# Tuning a nanobody against a polymerase beta nucleotidyltransferase domain

The target is a polymerase beta nucleotidyltransferase domain-containing protein from Candidatus Gottesmanbacteria.

Target sequence: MNARTRKQQLQDELDRILPIIRDQYQPEKVFAYGSFANGVTHQWSDLDIAIVKKTNRKFLDRLQDVMMLAQSKIATEFVVYTPEEFEKMARDNYFVRDEIVEKGKLLYEKN

Starting nanobody, numbered sequentially along the chain: QVQLQESGGGLVQPGGSLRLSCAASGTILRFSILGWYRQAPGKERELVASIFDEGSISYAESVEGRFTISRDNVKNTLYLQMNSLKPEDTAMYYCRDFNSKSWGQGTQVTVSS

Predicted structure:
């Protein structure tokens, strides 16, 4: 057996956590972004996940909620926006617009 | 590119106050989710305060009522006002732009009894 590349390790982790998030957290949208999503994976790349979720929970609590569900086995970074926050930042924030919405990979969207 | 630079740390007695600053370039802080983390020796970094706008501020339970996060949109600077400091607040403090995942270099806060 060949050793898995960093890209394969991140893909394996994504394949494990995405169903958990989709089914148990039930977000509106999930994106991958960053070097993994752009195909420029190196040995220290993280799995970068942006989630859009309708919720009244404060930002700190949302991060804890998702981390508890995913229990990531490899370096994974989450950010969780409400739909209202995401809409405002996709319009007004250069990074969200360009790196998440335009260059990111939409992994899941609720009907 | 986003660059963040913290300042304002130092040595202070228990019960004292400090105000930390985080100057930003390459991003407009008004349009970002921002936070202050701290890391005590031998511990993981922990998020102590976050802000998106005036209605979207959160604090860790351990600092609520004592710390205040704020932002100056003209200076493009994030602040953390720390009052009633305790020895357990001793840590390296970092600002973060959550959207770009950028970190500052940190500023040391030491509260000695």
């Amino acid at each position: 057996m060949n050793a898995r590349t960093r890209k394969q390790q991140l893909q394996d982790e994504l394949d494990r956590i995405l169903p958990i998030i989709r089914d148990q957290y039930q977000p509106e949208k999930v994106f991958a972004y960053g070097s993994f999503a752009n195909g420029v994976t190196h040995q220290w790349s993280d799995l970068d996940i942006a989630i859009v979720k309708k919720t009244n929970r404060k930002f700190l609590d949302r991060l804890q909620d998702v981390m508890m569900l995913a229990q990531s086995k490899i370096a994974t970074e989450f950010v969780v926006y409400t739909p209202e926050e995401f809409e405002k930042m996709a319009r007004d924030n250069y990074f969200v617009r360009d790196e998440i919405v335009e260059k990111g990979k939409l992994l899941y969207e609720k009907n | 590119q986003v660059q963040l630079q913290e300042s304002g740390g130092g040595l202070v007695q228990p019960g004292g106050s400090l105000r930390l600053s985080c100057a930003a370039s390459g991003t407009i802080l008004r349009f970002s989710i921002l936070g202050w983390y701290r890391q005590a020796p031998g511990k993981e970094r922990e998020l102590v305060a976050s802000i998106f706008d005036e209605g979207s501020i959160s604090y860790a339970e351990s600092v609520e009522g004592r710390f205040t996060i704020s932002r100056d949109n003209v200076k493009n600077t994030l602040y953390l006002q720390m009052n009633s400091l305790k020895p357990e607040d001793t840590a390296m403090y970092y600002c973060r732009d959550f959207n770009s995942k950028s970190w500052g270099q940190g500023t040391q806060v030491t509260v000695s009894s």

All structures and binding changes here are computed predictions, and none has been confirmed by measurement.

## Trial 1: S100Y

Problem: The binder's S100, in CDR3, rests against the target's helical F95. Is S100Y predicted to compromise binding relative to the starting design, our first parent?

Solution: No, it roughly matches it. Y100 touches the same F95, while the binder's N99 trades the target's N93 and V96 for F95. The larger ring finds no new partner, which may be why it adds little. S100 stays.

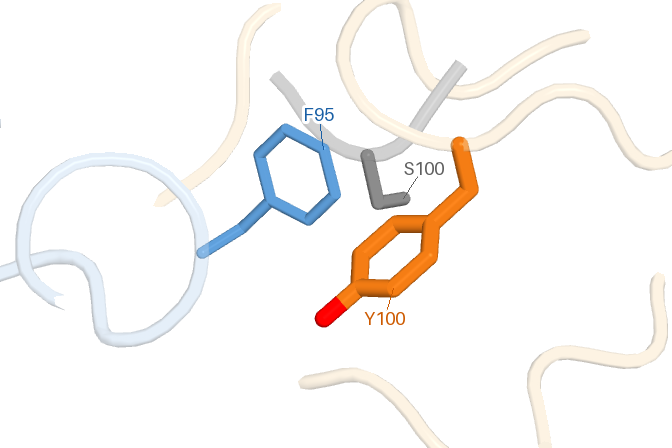
S100Y beside the target's F95, with the old side chain in gray, the new one in orange and target residues in blue. The close-ups each come from a single predicted structure, whose polar contacts are dashed; the text follows the consensus of the predictions, so the two can differ.

## Trial 2: S58L

Problem: In CDR2, the binder's S58 lies against K58 in a target loop. What is the expected affinity change for the S58L variant?

Solution: A large decrease. The variant has no reliable docked structure, so its contacts can't be read. Leucine is bulkier than serine and has no hydroxyl, which may make it a poor fit beside this lysine. We keep the parent.

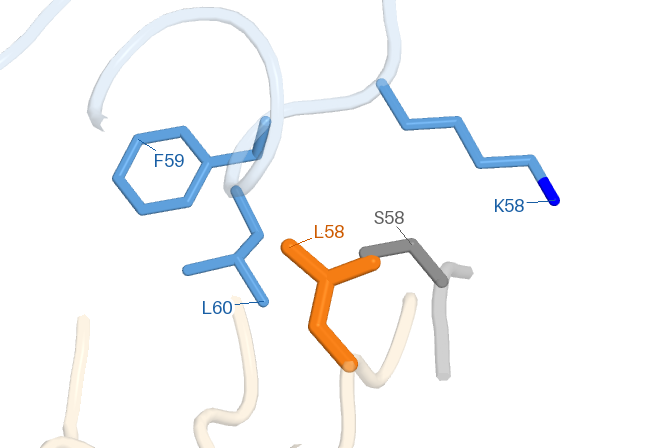
S58L with the target's K58, F59 and L60.

## Trial 3: F98Y + K101R

Problem: The binder's CDR3 residue F98 contacts the target's F59 and L63. Its neighbor K101 touches the target's Y33, D48 and E77, forming a salt bridge with D48. Is F98Y + K101R bad news for predicted binding?

Solution: Yes, binding is expected to suffer, and the complex becomes too uncertain to interpret. Tyrosine may push a hydroxyl into a hydrophobic patch, or arginine's broader tip may fit less well than lysine's. Neither mutation can be blamed alone, and both are dropped.

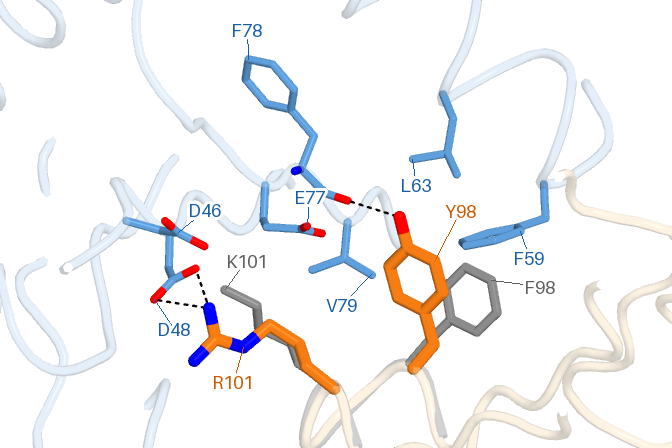
F98Y + K101R among target residues including D48, F59, L63 and E77.

## Trial 4: D53P

Problem: The binder's D53 sits in CDR2 and has no consistent contact with the target. Suppose we swap in D53P. Would that be an upgrade for predicted binding?

Solution: No, a downgrade, with no dependable binding pose. Proline restricts the backbone and removes its amide hydrogen, so it may distort the loop carrying the binder's F52, which does touch the target. D53 stays.

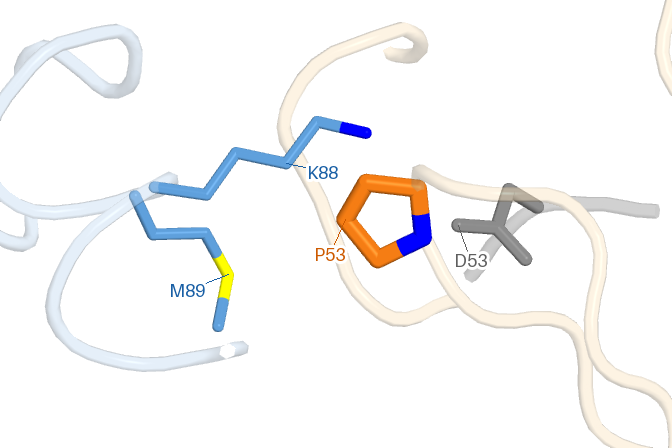
D53P near the target's K88 and M89, with the variant laid onto the parent's pose.

## Trial 5: D53E

Problem: D53E lengthens the same non-contacting binder side chain by one carbon and keeps its charge. How does it look for binding?

Solution: Unremarkable, with predicted binding about unchanged. E53 doesn't settle against the target either. Together with the proline result, this suggests that backbone shape matters more here than side-chain length. The parent stands.

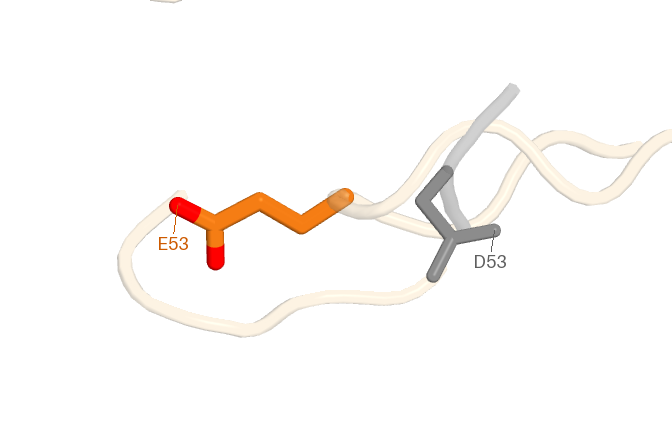
D53E with the old binder laid onto the new pose and no target residue close enough to draw.

## Trial 6: S50A + N99S

Problem: The binder's S50, in CDR2, only grazes the target's F59. Its N99, in CDR3, hydrogen-bonds to the target's Y81 and contacts M89, N93 and V96. If S50A + N99S were adopted, would it be worth keeping?

Solution: No, predicted binding declines sharply, and no trustworthy pose emerges. A small serine may leave the space at 99 poorly filled, but losing the hydroxyl at 50 could also matter. This trial can't separate the two, and neither is kept.

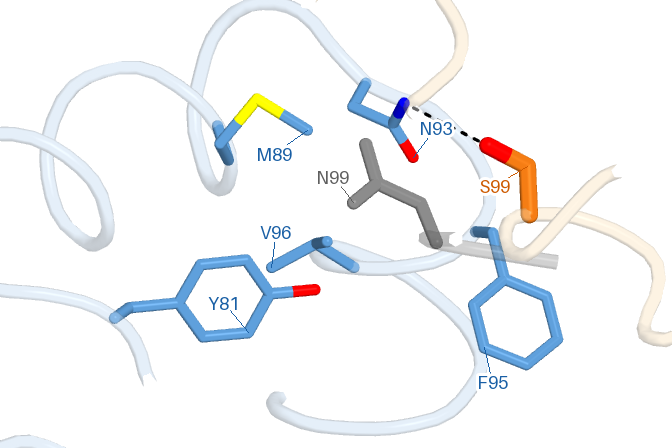
N99S with the target's Y81, M89, N93, F95 and V96.

## Trial 7: N99P

Problem: N99P replaces that same binder asparagine, with its hydrogen bond to the target's Y81 and its contacts with M89, N93 and V96. Is it predicted to compromise binding relative to the parent?

Solution: No, it's an improvement. P99 nestles against the target's F95 and V96 and gives up the Y81 bond. The binder's S32 also loses a hydrogen bond to the target's N93, and its K101 leaves the target's Y33.

A compact, nonpolar ring plausibly suits this hydrophobic helix surface, and it may stiffen CDR3 in a useful shape. N99P becomes the parent.

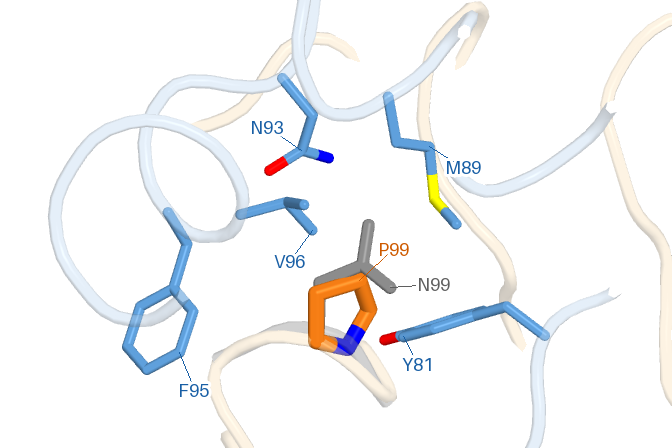
N99P with the target's Y81, M89, N93, F95 and V96.

## Trial 8: Y59H

Problem: The binder's Y59, in CDR2, just brushes the target's L60. What is the expected affinity change for the Y59H variant?

Solution: None to speak of. H59 makes no lasting contact with the target, so the tyrosine's faint touch was probably contributing little. We keep Y59.

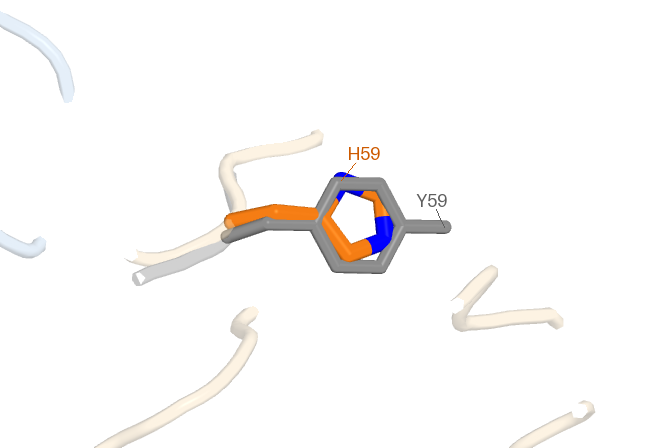
Y59H, with no target residue close enough to draw.

## Trial 9: R96D

Problem: In CDR3, the binder's R96 forms a salt bridge with E77 on a target strand. Is R96D bad news for predicted binding?

Solution: Yes, binding is expected to suffer. D96 has no steady partner on the target, and the binder's P99 shifts from the target's V96 to Y33. The binder's S32 regains its bond to the target's N93, and its S58 reaches the target's L60. These gains apparently can't make up for the lost salt bridge, so R96 stays.

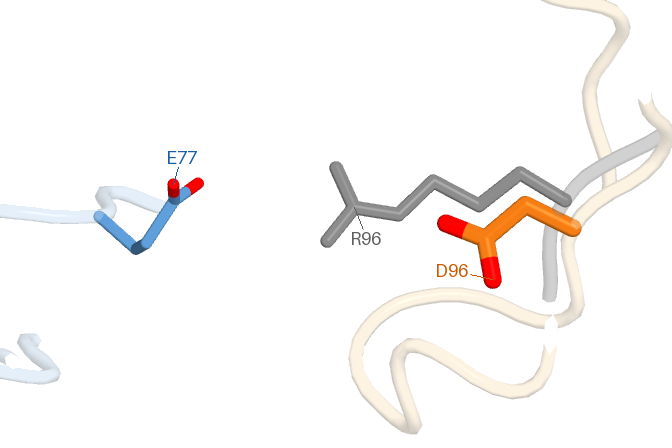
R96D and the target's E77.

## Trial 10: F52R

Problem: In the current parent, the binder's CDR2 residue F52 lies against the target's helical E85 and M89. Suppose we swap in F52R. Would that be an upgrade for predicted binding?

Solution: No, a large downgrade, and the binder can't be placed with confidence. Pairing arginine with E85 sounds attractive, but the target's F59, M89 and R62 are also nearby. A long, positive side chain may fit badly among two hydrophobic residues and another arginine. The mutation is dropped.

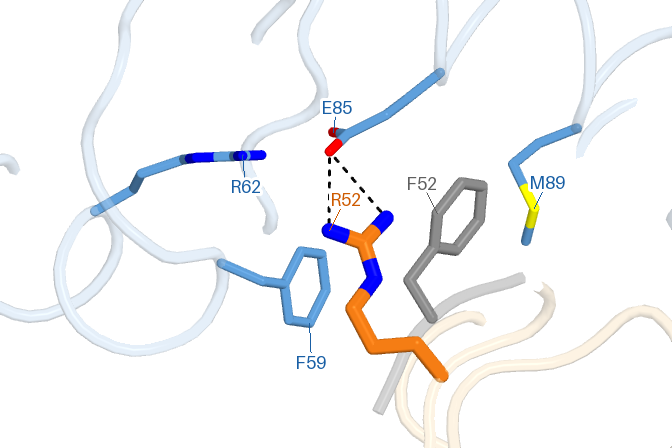
F52R with the target's F59, R62, E85 and M89.

## Trial 11: R96N

Problem: R96N puts a neutral amide in place of the binder arginine that pairs with the target's E77. How does it look for binding?

Solution: Poor; predicted binding deteriorates greatly. N96 holds no steady contact, and the binder's P99 and S100 come away from the target's V96 and F95. Elsewhere, the binder's S32 bonds to the target's N93, its L47 touches the target's F59, and its S58 bonds to the backbone of the target's L60.

Since a neutral replacement also loses, charge repulsion alone is unlikely to explain R96D. The missing salt bridge is the common thread, and we keep R96.

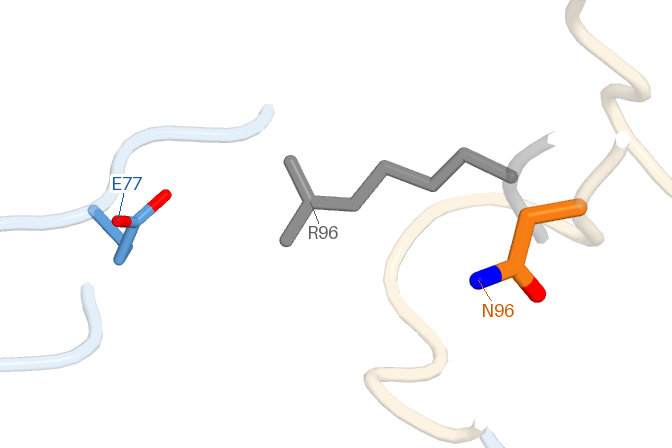
R96N and the target's E77.

## Trial 12: F52V

Problem: F52V shrinks the binder side chain that rests on the target's E85 and M89. If it were adopted, would it be worth keeping?

Solution: Yes, predicted binding improves greatly. V52 keeps E85 and lets go of M89, while the binder's S58 gains a hydrogen bond to the backbone of the target's L60. A small hydrophobic residue may let CDR2 settle more comfortably than either phenylalanine or arginine allows. F52V joins N99P in the parent.

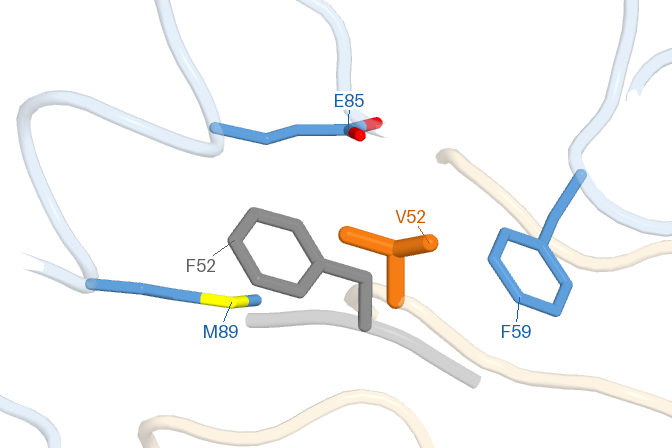
F52V with the target's F59, E85 and M89.

## Trial 13: I28D

Problem: The binder's I28, in CDR1, makes no persistent contact with the target. Is I28D predicted to compromise binding relative to the parent?

Solution: No, it's an improvement. D28 doesn't engage the target either, and the only contact change is that the binder's K101 leaves the target's E77. The contacts don't explain the gain, though an effect on loop shape or overall charge is possible. I28D is carried forward.

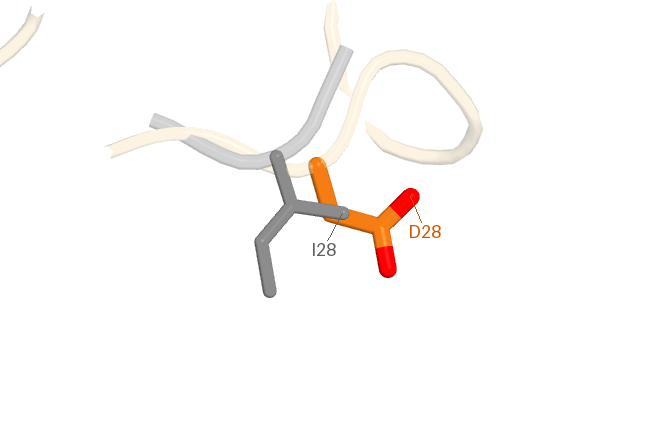
I28D, with no target residue close enough to draw.

## Trial 14: P99K

Problem: The binder's P99 now leans on the target's V96. What is the expected affinity change for the P99K variant?

Solution: A large decrease, with no convincing docked structure. Lysine removes the backbone constraint and brings a long, charged chain to a largely hydrophobic spot. That fits the idea that this position favors something compact and rigid. P99 stays.

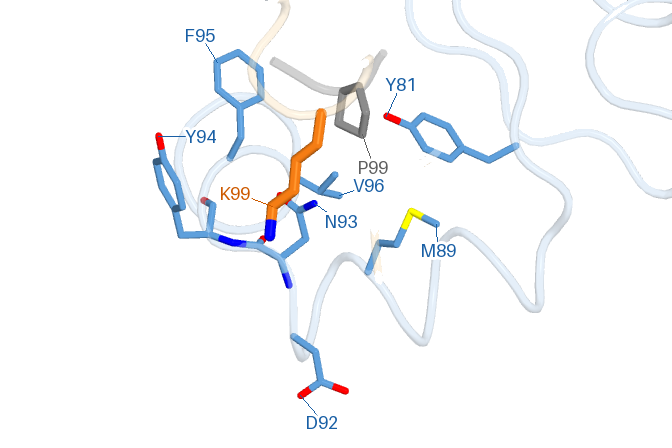
P99K laid onto the parent's pose, near target residues including Y81, M89, F95 and V96.

## Trial 15: T27D

Problem: In CDR1, the binder's T27 makes only glancing contact with the target's N93. Is T27D bad news for predicted binding?

Solution: Yes, binding is expected to suffer badly. D27 skims the target's Y94 instead, and the binder's F31 loses contact with the target's K88. Such small shifts don't readily account for so large a drop. What helped at position 28 doesn't transfer next door, and T27 stays.

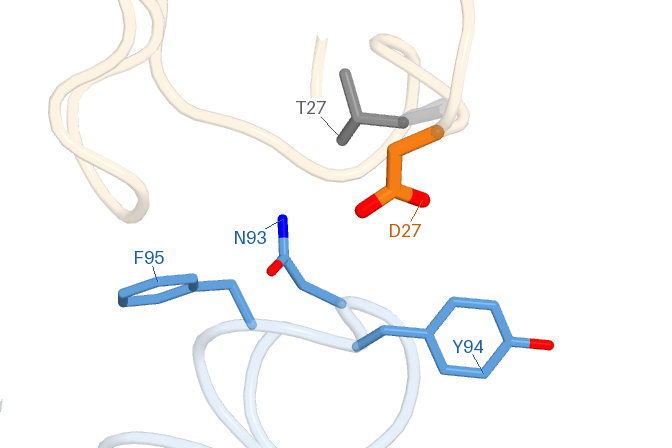
T27D with the target's N93, Y94 and F95.

## Trial 16: S56D + K101G

Problem: The binder's S56, in CDR2, lightly touches the target's K58 and R62. Its K101, in CDR3, contacts the target's Y33 and forms a salt bridge with D48. Suppose we swap in S56D + K101G. Would that be an upgrade for predicted binding?

Solution: Yes, an upgrade. D56 sits against the target's K58 and F59, hydrogen-bonds to the F59 backbone and forms a salt bridge with R62, although it also lies near the like-charged E85. G101 has no steady target contact.

Nearby, the binder's V52 gains the target's F59, and its F98 loses the target's L63. The binder's S58 now rests on the target's L60, giving up its backbone bond there and its contact with the target's K58.

An acid beside the target's two basic residues is a plausible source of the gain, but neither mutation is tested alone. Both are kept.

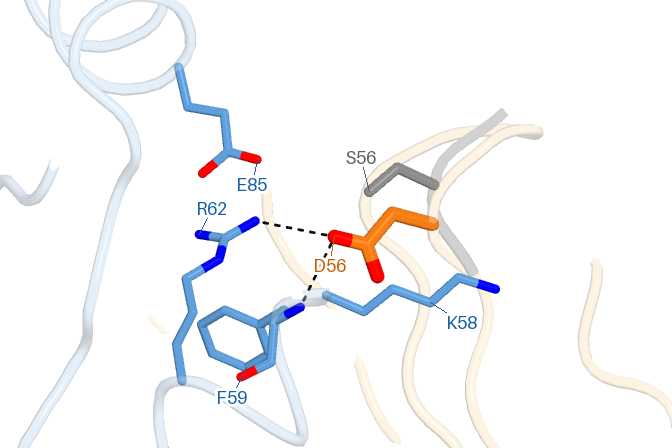
S56D with the target's K58, F59, R62 and E85.

## The best design

The best design carries I28D + F52V + S56D + N99P + K101G. It is predicted to bind far better than the start, and its interface is modelled with confidence.

Final sequence: QVQLQESGGGLVQPGGSLRLSCAASGTDLRFSILGWYRQAPGKERELVASIVDEGDISYAESVEGRFTISRDNVKNTLYLQMNSLKPEDTAMYYCRDFPSGSWGQGTQVTVSS

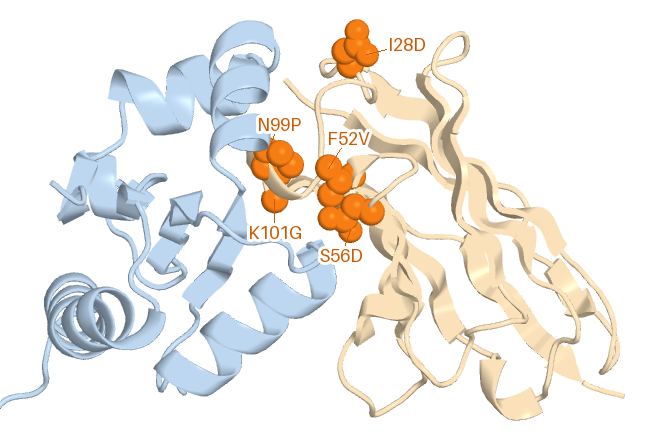
The whole final complex, with the target in pale blue, the binder in pale orange and side chains that differ from the start as orange spheres.

## What this target wants from a binder

The predictions favor hydrophobic cover around the target's F59, supplied by the binder's I33, V52 and F98. I33 also reaches the target's Y81 and M89, and F98 reaches its V79. The binder's L47 and S58 meet the target's L60, while F31 lies on the target's K88 and D92 and bonds through its backbone to N93. Binder positions 31, 33 and 47 were never varied, so their preferences are untested.

The favored side chains are often compact: valine at binder position 52, serine at 58, and proline at 99 against the target's V96. Serine is enough at 100, beside the target's F95.

For charge, the predictions favor keeping the binder's R96 opposite the target's E77. Aspartate at binder position 28 helps for unclear reasons. Aspartate at 56, facing the target's R62, is favored in combination with glycine at 101, which suggests that the salt bridge to the target's D48 is dispensable in that setting.

The predictions argue against long, positive side chains at binder positions 52 and 99, leucine at 58, proline at 53, aspartate at 27, and aspartate or asparagine at 96. F98Y + K101R and S50A + N99S are also disfavored, though only as pairs.